Scientist: The target is the Type II secretion system protein GspF domain-containing protein from Actinomycetes: MATATFEYKVRDKSGQLKTGKLEAETQAQVAMKLKGMGYAPLSITQANAGMSKEITLPGFGKKKVKLKDLAVFSRQFATMINSGLSLLRALSILCDQTENKELARVLAEVRNDIETGSSLSVSMAKHVEVFPPLMVNMCKAGEVGGFLDSVLLQVAS

The starting minibinder is: SSSSSSRRRRLLARLLFILGFDLFAAALENDDEEMLEALERSVARRVRLIDADDYDEAREAIRELREEFGDDGGDELREMRERVEEAAR

Computed backbone of the complex, before any changes:
């Protein structure tokens, strides 16, 4: 990201105070843009790096879930499901075993969503900062083939 | 009562699910962004084959997926593949 987000306070021609955010490379560029719009800049401060970046993984909470933690989860999850564990039991075990606190928190949220009736893929898609589209699509494979429906029927007993 | 076709479809979906997660983990461990993108397209295509209930085509496509991206799955995926082959008879 070559630009930064700046917060500004300006006074318009009517004398009203306005605040907002603007992306630019430097504070001087922000000031020039505001003057070009007819505003009188009162203050310009650099905000934290904007979380509106389209860069995928690190949108929230910074150093939360590393790719290595995700790889470990993925292999363990595949092993557990292949050995016959139910989806909810596998998620519960992984939530308890995962050393990464943010991944554990997210897994608990996914488990709770499934317990209340949401599909695995929908539940995982809520956490775009952790689960890339490939993982969501792999979960959809289990749903499309009816494999995950049989797990839900067992739980409903 | 589930039919033979329904059982085979569920086993094939399970195999794709497990294989996909294993290959995803391998791609992450190798930091291979191009493999991740290719795998995403491949998985999406194979999901459509399972949805179409074209069992033989989907089974062969999943086997090709494993061969194309290498065999990093180990014994668990081999066992699941054997279950799918058995159900196909």
């Amino acid at each position: 990201m070559a630009t930064a987000t700046f917060e500004y306070k300006v006074r318009d021609k009517s004398g009203q105070l306005k605040t907002g955010k603007l992306e630019a490379e430097t504070q001087a560029q922000v000031a020039m843009k505001l003057k070009g719009m007819g505003y009188a800049p009162l203050s310009i401060t650099q905000a934290n790096a904007g979380m509106s970046k389209e860069i995928t993984l690190p949108g929230f909470g910074k150093k939360k879930v590393k790719l290595k933690d995700l790889a470990v989860f993925s292999r363990q999850f595949a092993t557990m499901i292949n050995s016959g564990l139910s989806l909810l039991r596998a998620l519960s075990i992984l939530c308890d075993q995962t050393e990464n606190k943010e991944l554990a928190r997210v897994l608990a949220e996914v488990r709770n969503d499934i317990e209340t009736g949401s599909s695995l893929s929908v539940s995982m898609a809520k956490h775009v900062e952790v689960f890339p589209p490939l993982m969501v699509n792999m979960c959809k494979a289990g749903e499309v083939g009816g494999f995950l429906d049989s797990v839900l029927l067992q739980v409903a007993s | 009562s589930s039919s033979s076709s329904s059982r085979r479809r569920r086993l094939l979906a399970r195999l794709l699910f497990i294989l996909g997660f294993d290959l995803f983990a391998a791609a992450l461990e190798n930091d291979d962004e191009e493999m991740l993108e290719a795998l995403e397209r491949s998985v999406a295509r194979r999901v459509r084959l399972i949805d179409a209930d074209d069992y033989d085509e989907a089974r062969e496509a999943i086997r090709e997926l494993r061969e194309e991206f290498g065999d990093d799955g180990g014994d668990e995926l081999r066992e699941m593949r054997e279950r799918v082959e058995e159900a196909a008879r």

Colleague: All structures and outcomes here are computational, so each verdict rests on a prediction rather than an assay.

Scientist: As a first step, does R63->Q impair binding?

Colleague: No, predicted binding is left intact. Neither side chain, in the binder's third helix, makes lasting contact with the target. The starting design remains the reference.

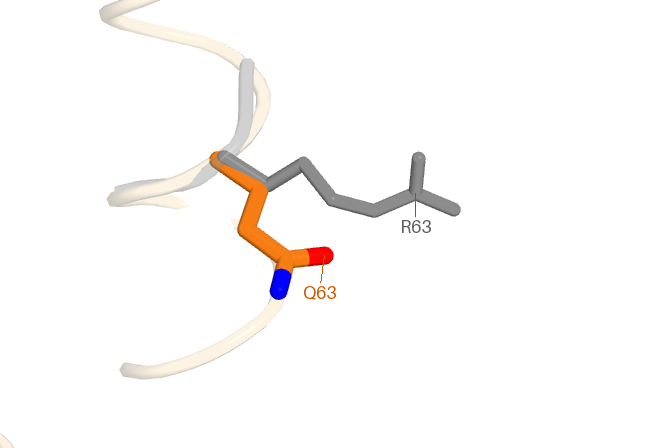
R63->Q, with no target residue near enough to draw; close-ups show old side chains gray, new ones orange and target residues blue. The close-ups each come from a single predicted structure, whose polar contacts are dashed; the text follows the consensus of the predictions, so the two can differ.

Scientist: Do F24->N and A26->V together leave binding intact?

Colleague: No, they impair predicted binding, and we drop them. In the binder's first helix, F24 covers a largely hydrophobic target patch including L70, L134, M135 and M138, while A26 only grazes target R75. The variant cannot be placed reliably. Small, polar asparagine probably suits that patch poorly, though neither substitution is tested alone.

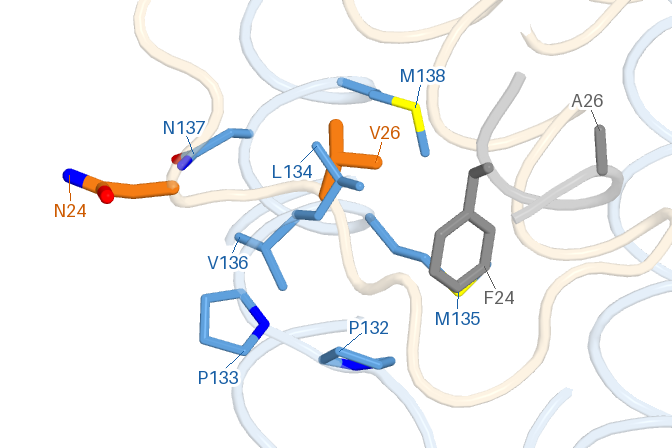
F24->N and A26->V, overlaid on the earlier pose near target residues P132 to M138.

Scientist: Does the V43->H variant bind less or more avidly than the reference?

Colleague: More avidly, by prediction, so it becomes the reference. In the second helix, valine touches target L134, N137 and M138; histidine touches only N137. Other binder contacts with target A141 and V144 disappear too. A polar ring may suit asparagine, but the contacts don't explain the gain.

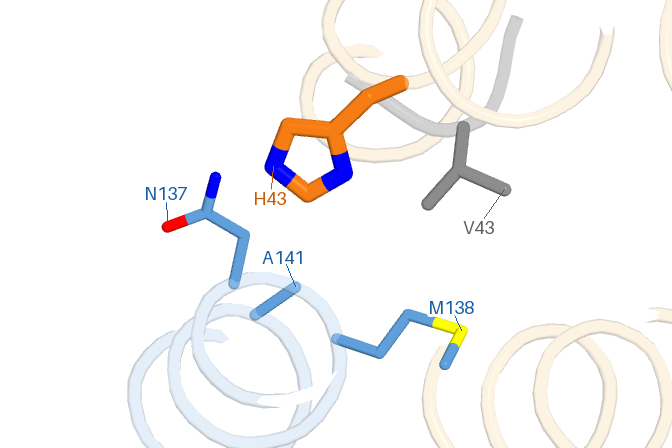
V43->H beside target N137, M138 and A141.

Scientist: After F21->W, how well does it bind?

Colleague: Probably less well, so F21 stays. Both rings meet target S74, F77, A78, M135, M138 and C139. However, binder F17 loses target C139 and binder F24 loses target L70, suggesting that the larger ring displaces its first-helix neighbours.

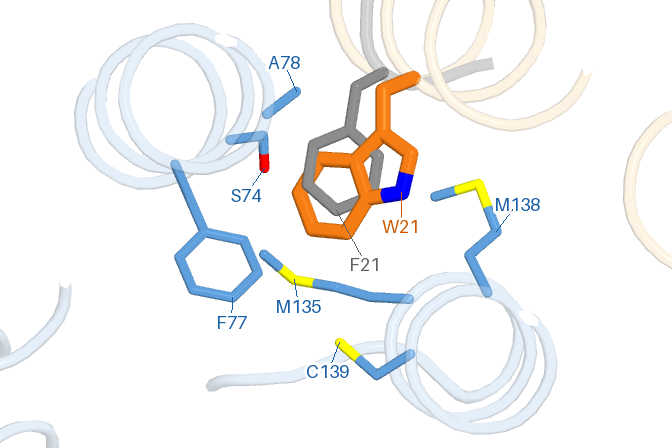
F21->W among target S74, F77, A78, M135, M138 and C139.

Scientist: I need a binder at least as good as the reference. Does E40->I clear that bar?

Colleague: No, it is predicted to fall short. E40, in the second helix, only brushes target L134, and the isoleucine variant has no dependable placement. So slight a contact doesn't explain the loss. We keep glutamate.

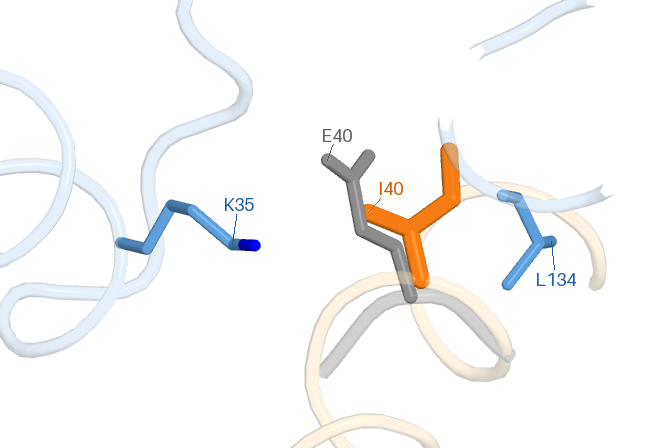
E40->I, overlaid on the earlier pose near target K35 and L134.

Scientist: Should E29->L with E40->I bind worse than the reference?

Colleague: Yes, worse in the prediction, so neither is kept. Binder E29 touches target A71 and forms a salt bridge with R75, which leucine cannot do. The pose is again uncertain, but E40->I already does harm alone, so the bridge's value remains unclear.

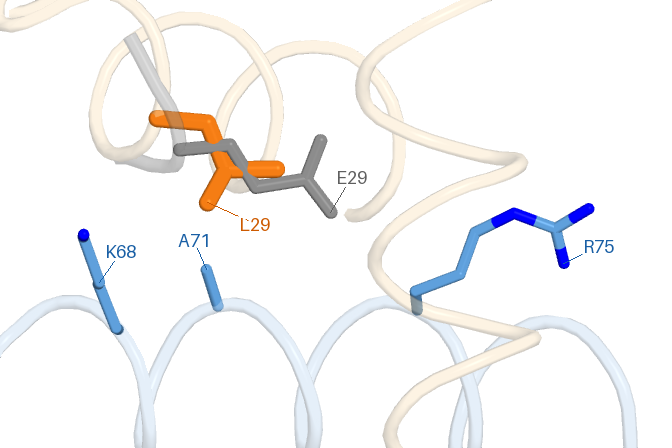
E29->L near target K68, A71 and R75.

Scientist: Do L28->N and D31->P impair binding?

Colleague: Yes, predicted binding is severely impaired, and both are discarded. Binder L28 rests against target L70 and A71, while D31, in the following loop, skims target L67. No convincing pose emerges. Asparagine may spoil the hydrophobic contact, or proline may distort the loop.

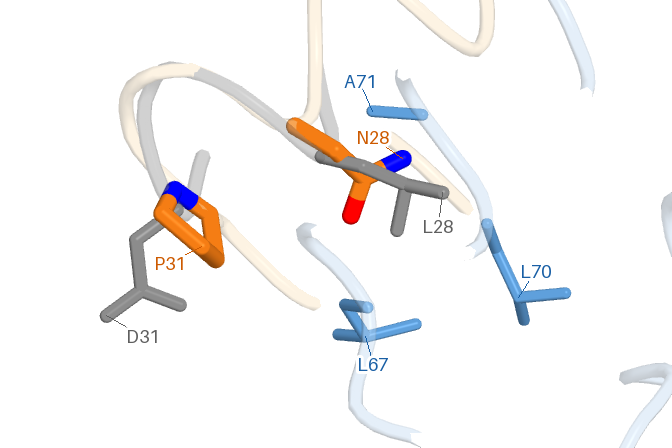
L28->N and D31->P near target L67, L70 and A71.

Scientist: Does A25->M leave binding intact?

Colleague: No, predicted binding drops sharply, so alanine stays. It sits in the first helix against target A71 and R75, and with methionine the complex cannot be modelled confidently. The helices probably approach too closely here for a long side chain.

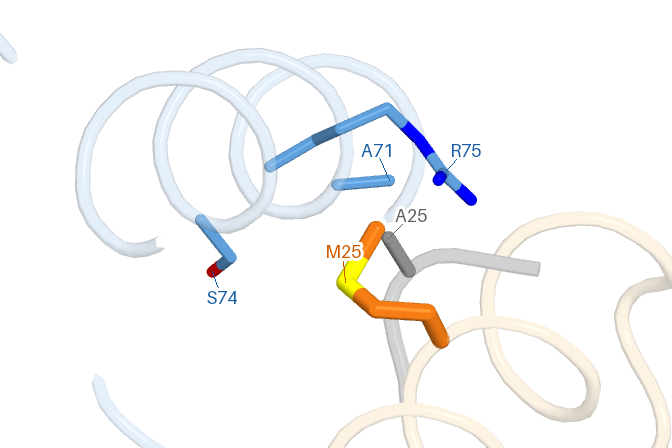
A25->M beside target A71, S74 and R75.

Scientist: With R14->K and F21->M, does it bind less or more avidly?

Colleague: More avidly, the prediction says, and both enter the reference. Lysine keeps arginine's contact with target F147 but gives up its hydrogen bonds to N82. Methionine touches fewer residues than phenylalanine, retaining target S74, A78 and M135, and gains a backbone hydrogen bond to S74. Its flexibility may let the helix settle better, though the credit belongs to the pair.

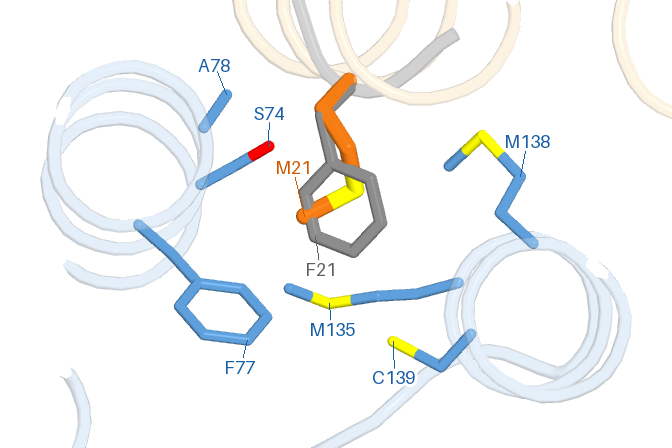
F21->M among target S74, F77, A78, M135, M138 and C139.

Scientist: How well does it bind after K14->A and L39->V?

Colleague: Probably far less well, so the reference stands. Binder position 14 still touches target F147, and position 39, in the second helix, still touches L134, but binder M21 loses its hydrogen bond to S74. Shorter side chains may fit more loosely, yet the contacts hardly explain so large a drop.

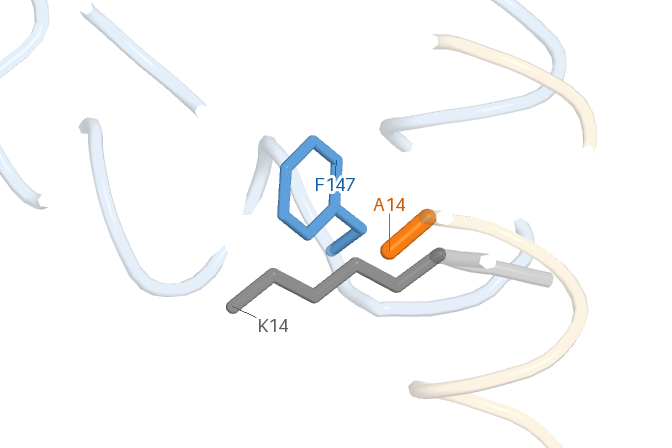
K14->A beside target F147.

Scientist: Does A26->R with D53->G at least match the reference?

Colleague: Yes, and it is predicted to surpass it, so both carry forward. Binder position 26 only grazes target R75 before and after, and loop position 53 has no lasting target contact. The contacts leave this gain unexplained.

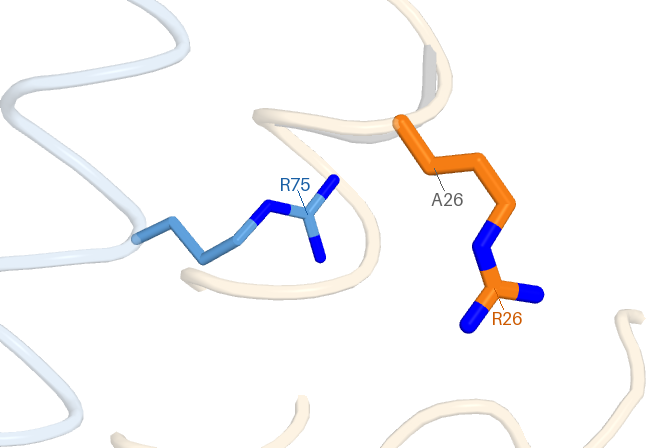
A26->R near target R75.

Scientist: Should F17->L with G20->I bind worse?

Colleague: Yes, much worse by prediction, and we keep neither. Binder F17 nestles among target F77, A78, M138, C139, F147 and L148; leucine reaches only F147 and L148. Isoleucine presses on target M138, which glycine merely skims, while binder M21 and F24 lose contacts. The smaller residue may underfill a pocket while the larger props the first helix away.

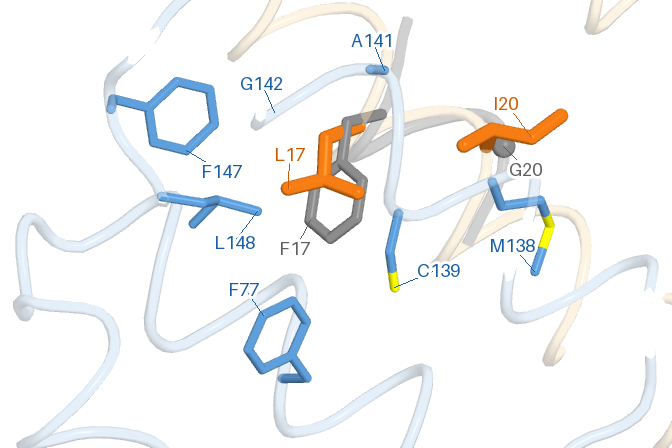
F17->L and G20->I near target F77, M138, C139, F147 and L148.

Scientist: Do L36->Y and E76->V impair binding?

Colleague: No, they improve predicted binding, giving a new reference. In the second helix, tyrosine lies against target P132 and L134, where leucine scarcely reaches L134. In the fourth, valine firms up glutamate's faint contact with target N82. Either added contact could be responsible, and the gain comes despite binder R26 now lying near the like-charged target R75.

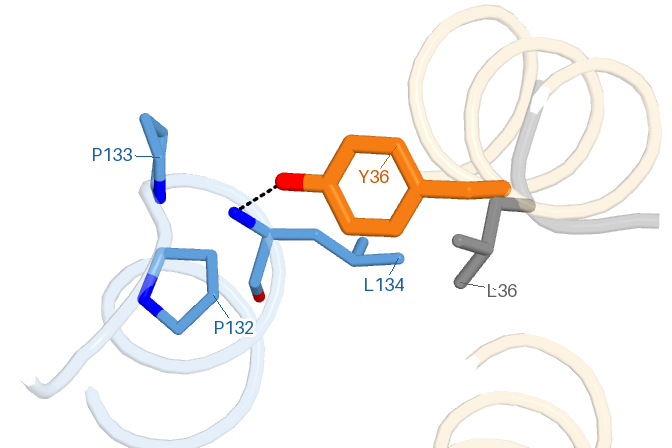
L36->Y beside target P132, P133 and L134.

Scientist: Do G20->A and L28->A leave binding intact?

Colleague: No, predicted binding is greatly weakened, so both are dropped. Position 20 still just brushes target M138. At 28, alanine keeps target L67 and A71 but loses L70, and binder F17 and M21 slip off target A78 and M135, respectively. Lost hydrophobic bulk is plausible, as with L28->N, though crowding at 20 could contribute.

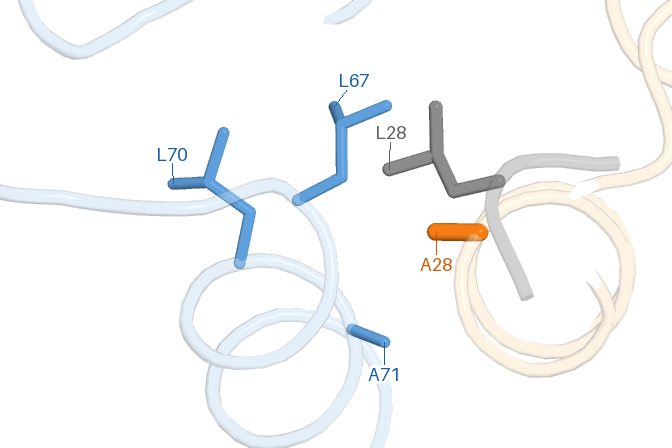
L28->A near target L67, L70 and A71.

Scientist: Does S6->R with E40->K bind less or more avidly?

Colleague: Less avidly, as modelled, so the reference holds. Binder position 6 stays clear of the target, and lysine touches target L134 as glutamate does. But binder Y36 loses target P132, and binder H43 loses a hydrogen bond that the reference makes to N137's backbone. Given E40->I too, the negative charge may help position the second helix.

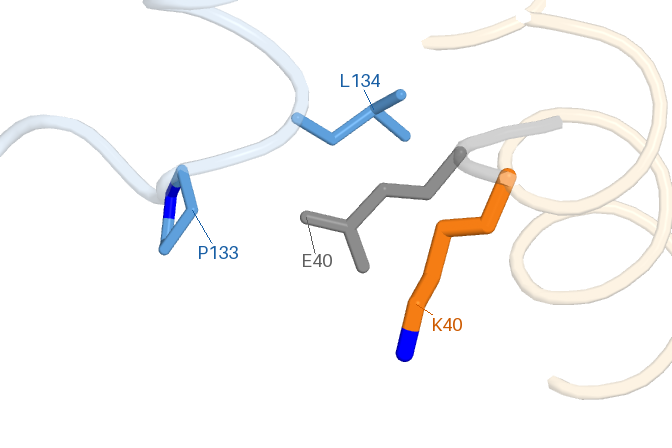
E40->K beside target P133 and L134.

Scientist: And how well does it bind after F17->L and H43->Q?

Colleague: Probably less well, so neither is adopted. Leucine retains target F77, F147 and L148 but loses A78, I81, M138 and C139. Glutamine preserves histidine's hydrogen bond to target N137 but loses L134. An underfilled pocket at 17 would fit both F17->L steps, although neither isolates it.

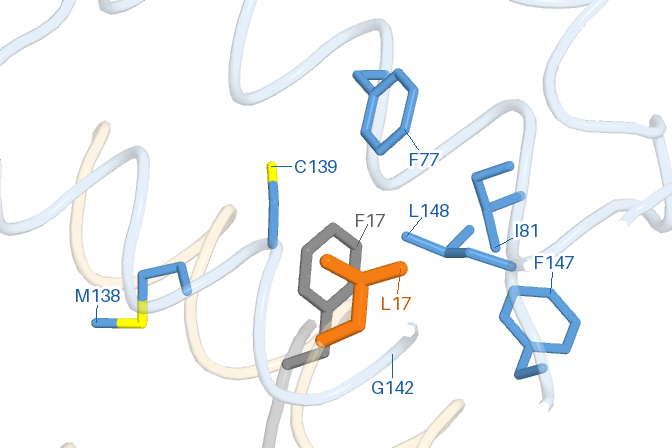
F17->L among target F77, I81, M138, C139, F147 and L148.

Scientist: Which design comes out best?

Colleague: The one carrying R14->K, F21->M, A26->R, L36->Y, V43->H, D53->G and E76->V. It has a confidently modelled interface and is predicted to bind far better than the start: SSSSSSRRRRLLAKLLFILGMDLFARALENDDEEMYEALERSHARRVRLIDAGDYDEAREAIRELREEFGDDGGDVLREMRERVEEAAR

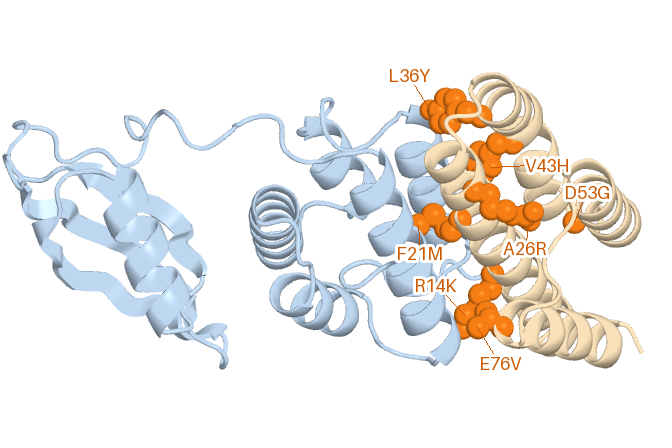
The final complex, with the target pale blue, the binder pale orange and side chains that differ from the start as orange spheres.

Scientist: What does this target want from a binder?

Colleague: The predictions favor a first helix presenting fitted hydrophobic side chains: aromatic F17 by target F77 and F147, flexible M21 by S74 and M135, F24 by L134 and M138, and L28 by L70. Between them, small A25 and probably G20 let the helices approach closely. On the binder's flanks, K14 reaches target I81 and F147, while D22 and E29 pair with target R75.

In the second helix, they favor Y36 and L39 against target L134, glutamate at 40 and histidine at 43 beside target N137. They disfavor tryptophan at 21, methionine at 25 and isoleucine at 40. Shrinking binder positions 17, 24 or 28, or making the last two polar, also looks costly, though that evidence comes from paired substitutions.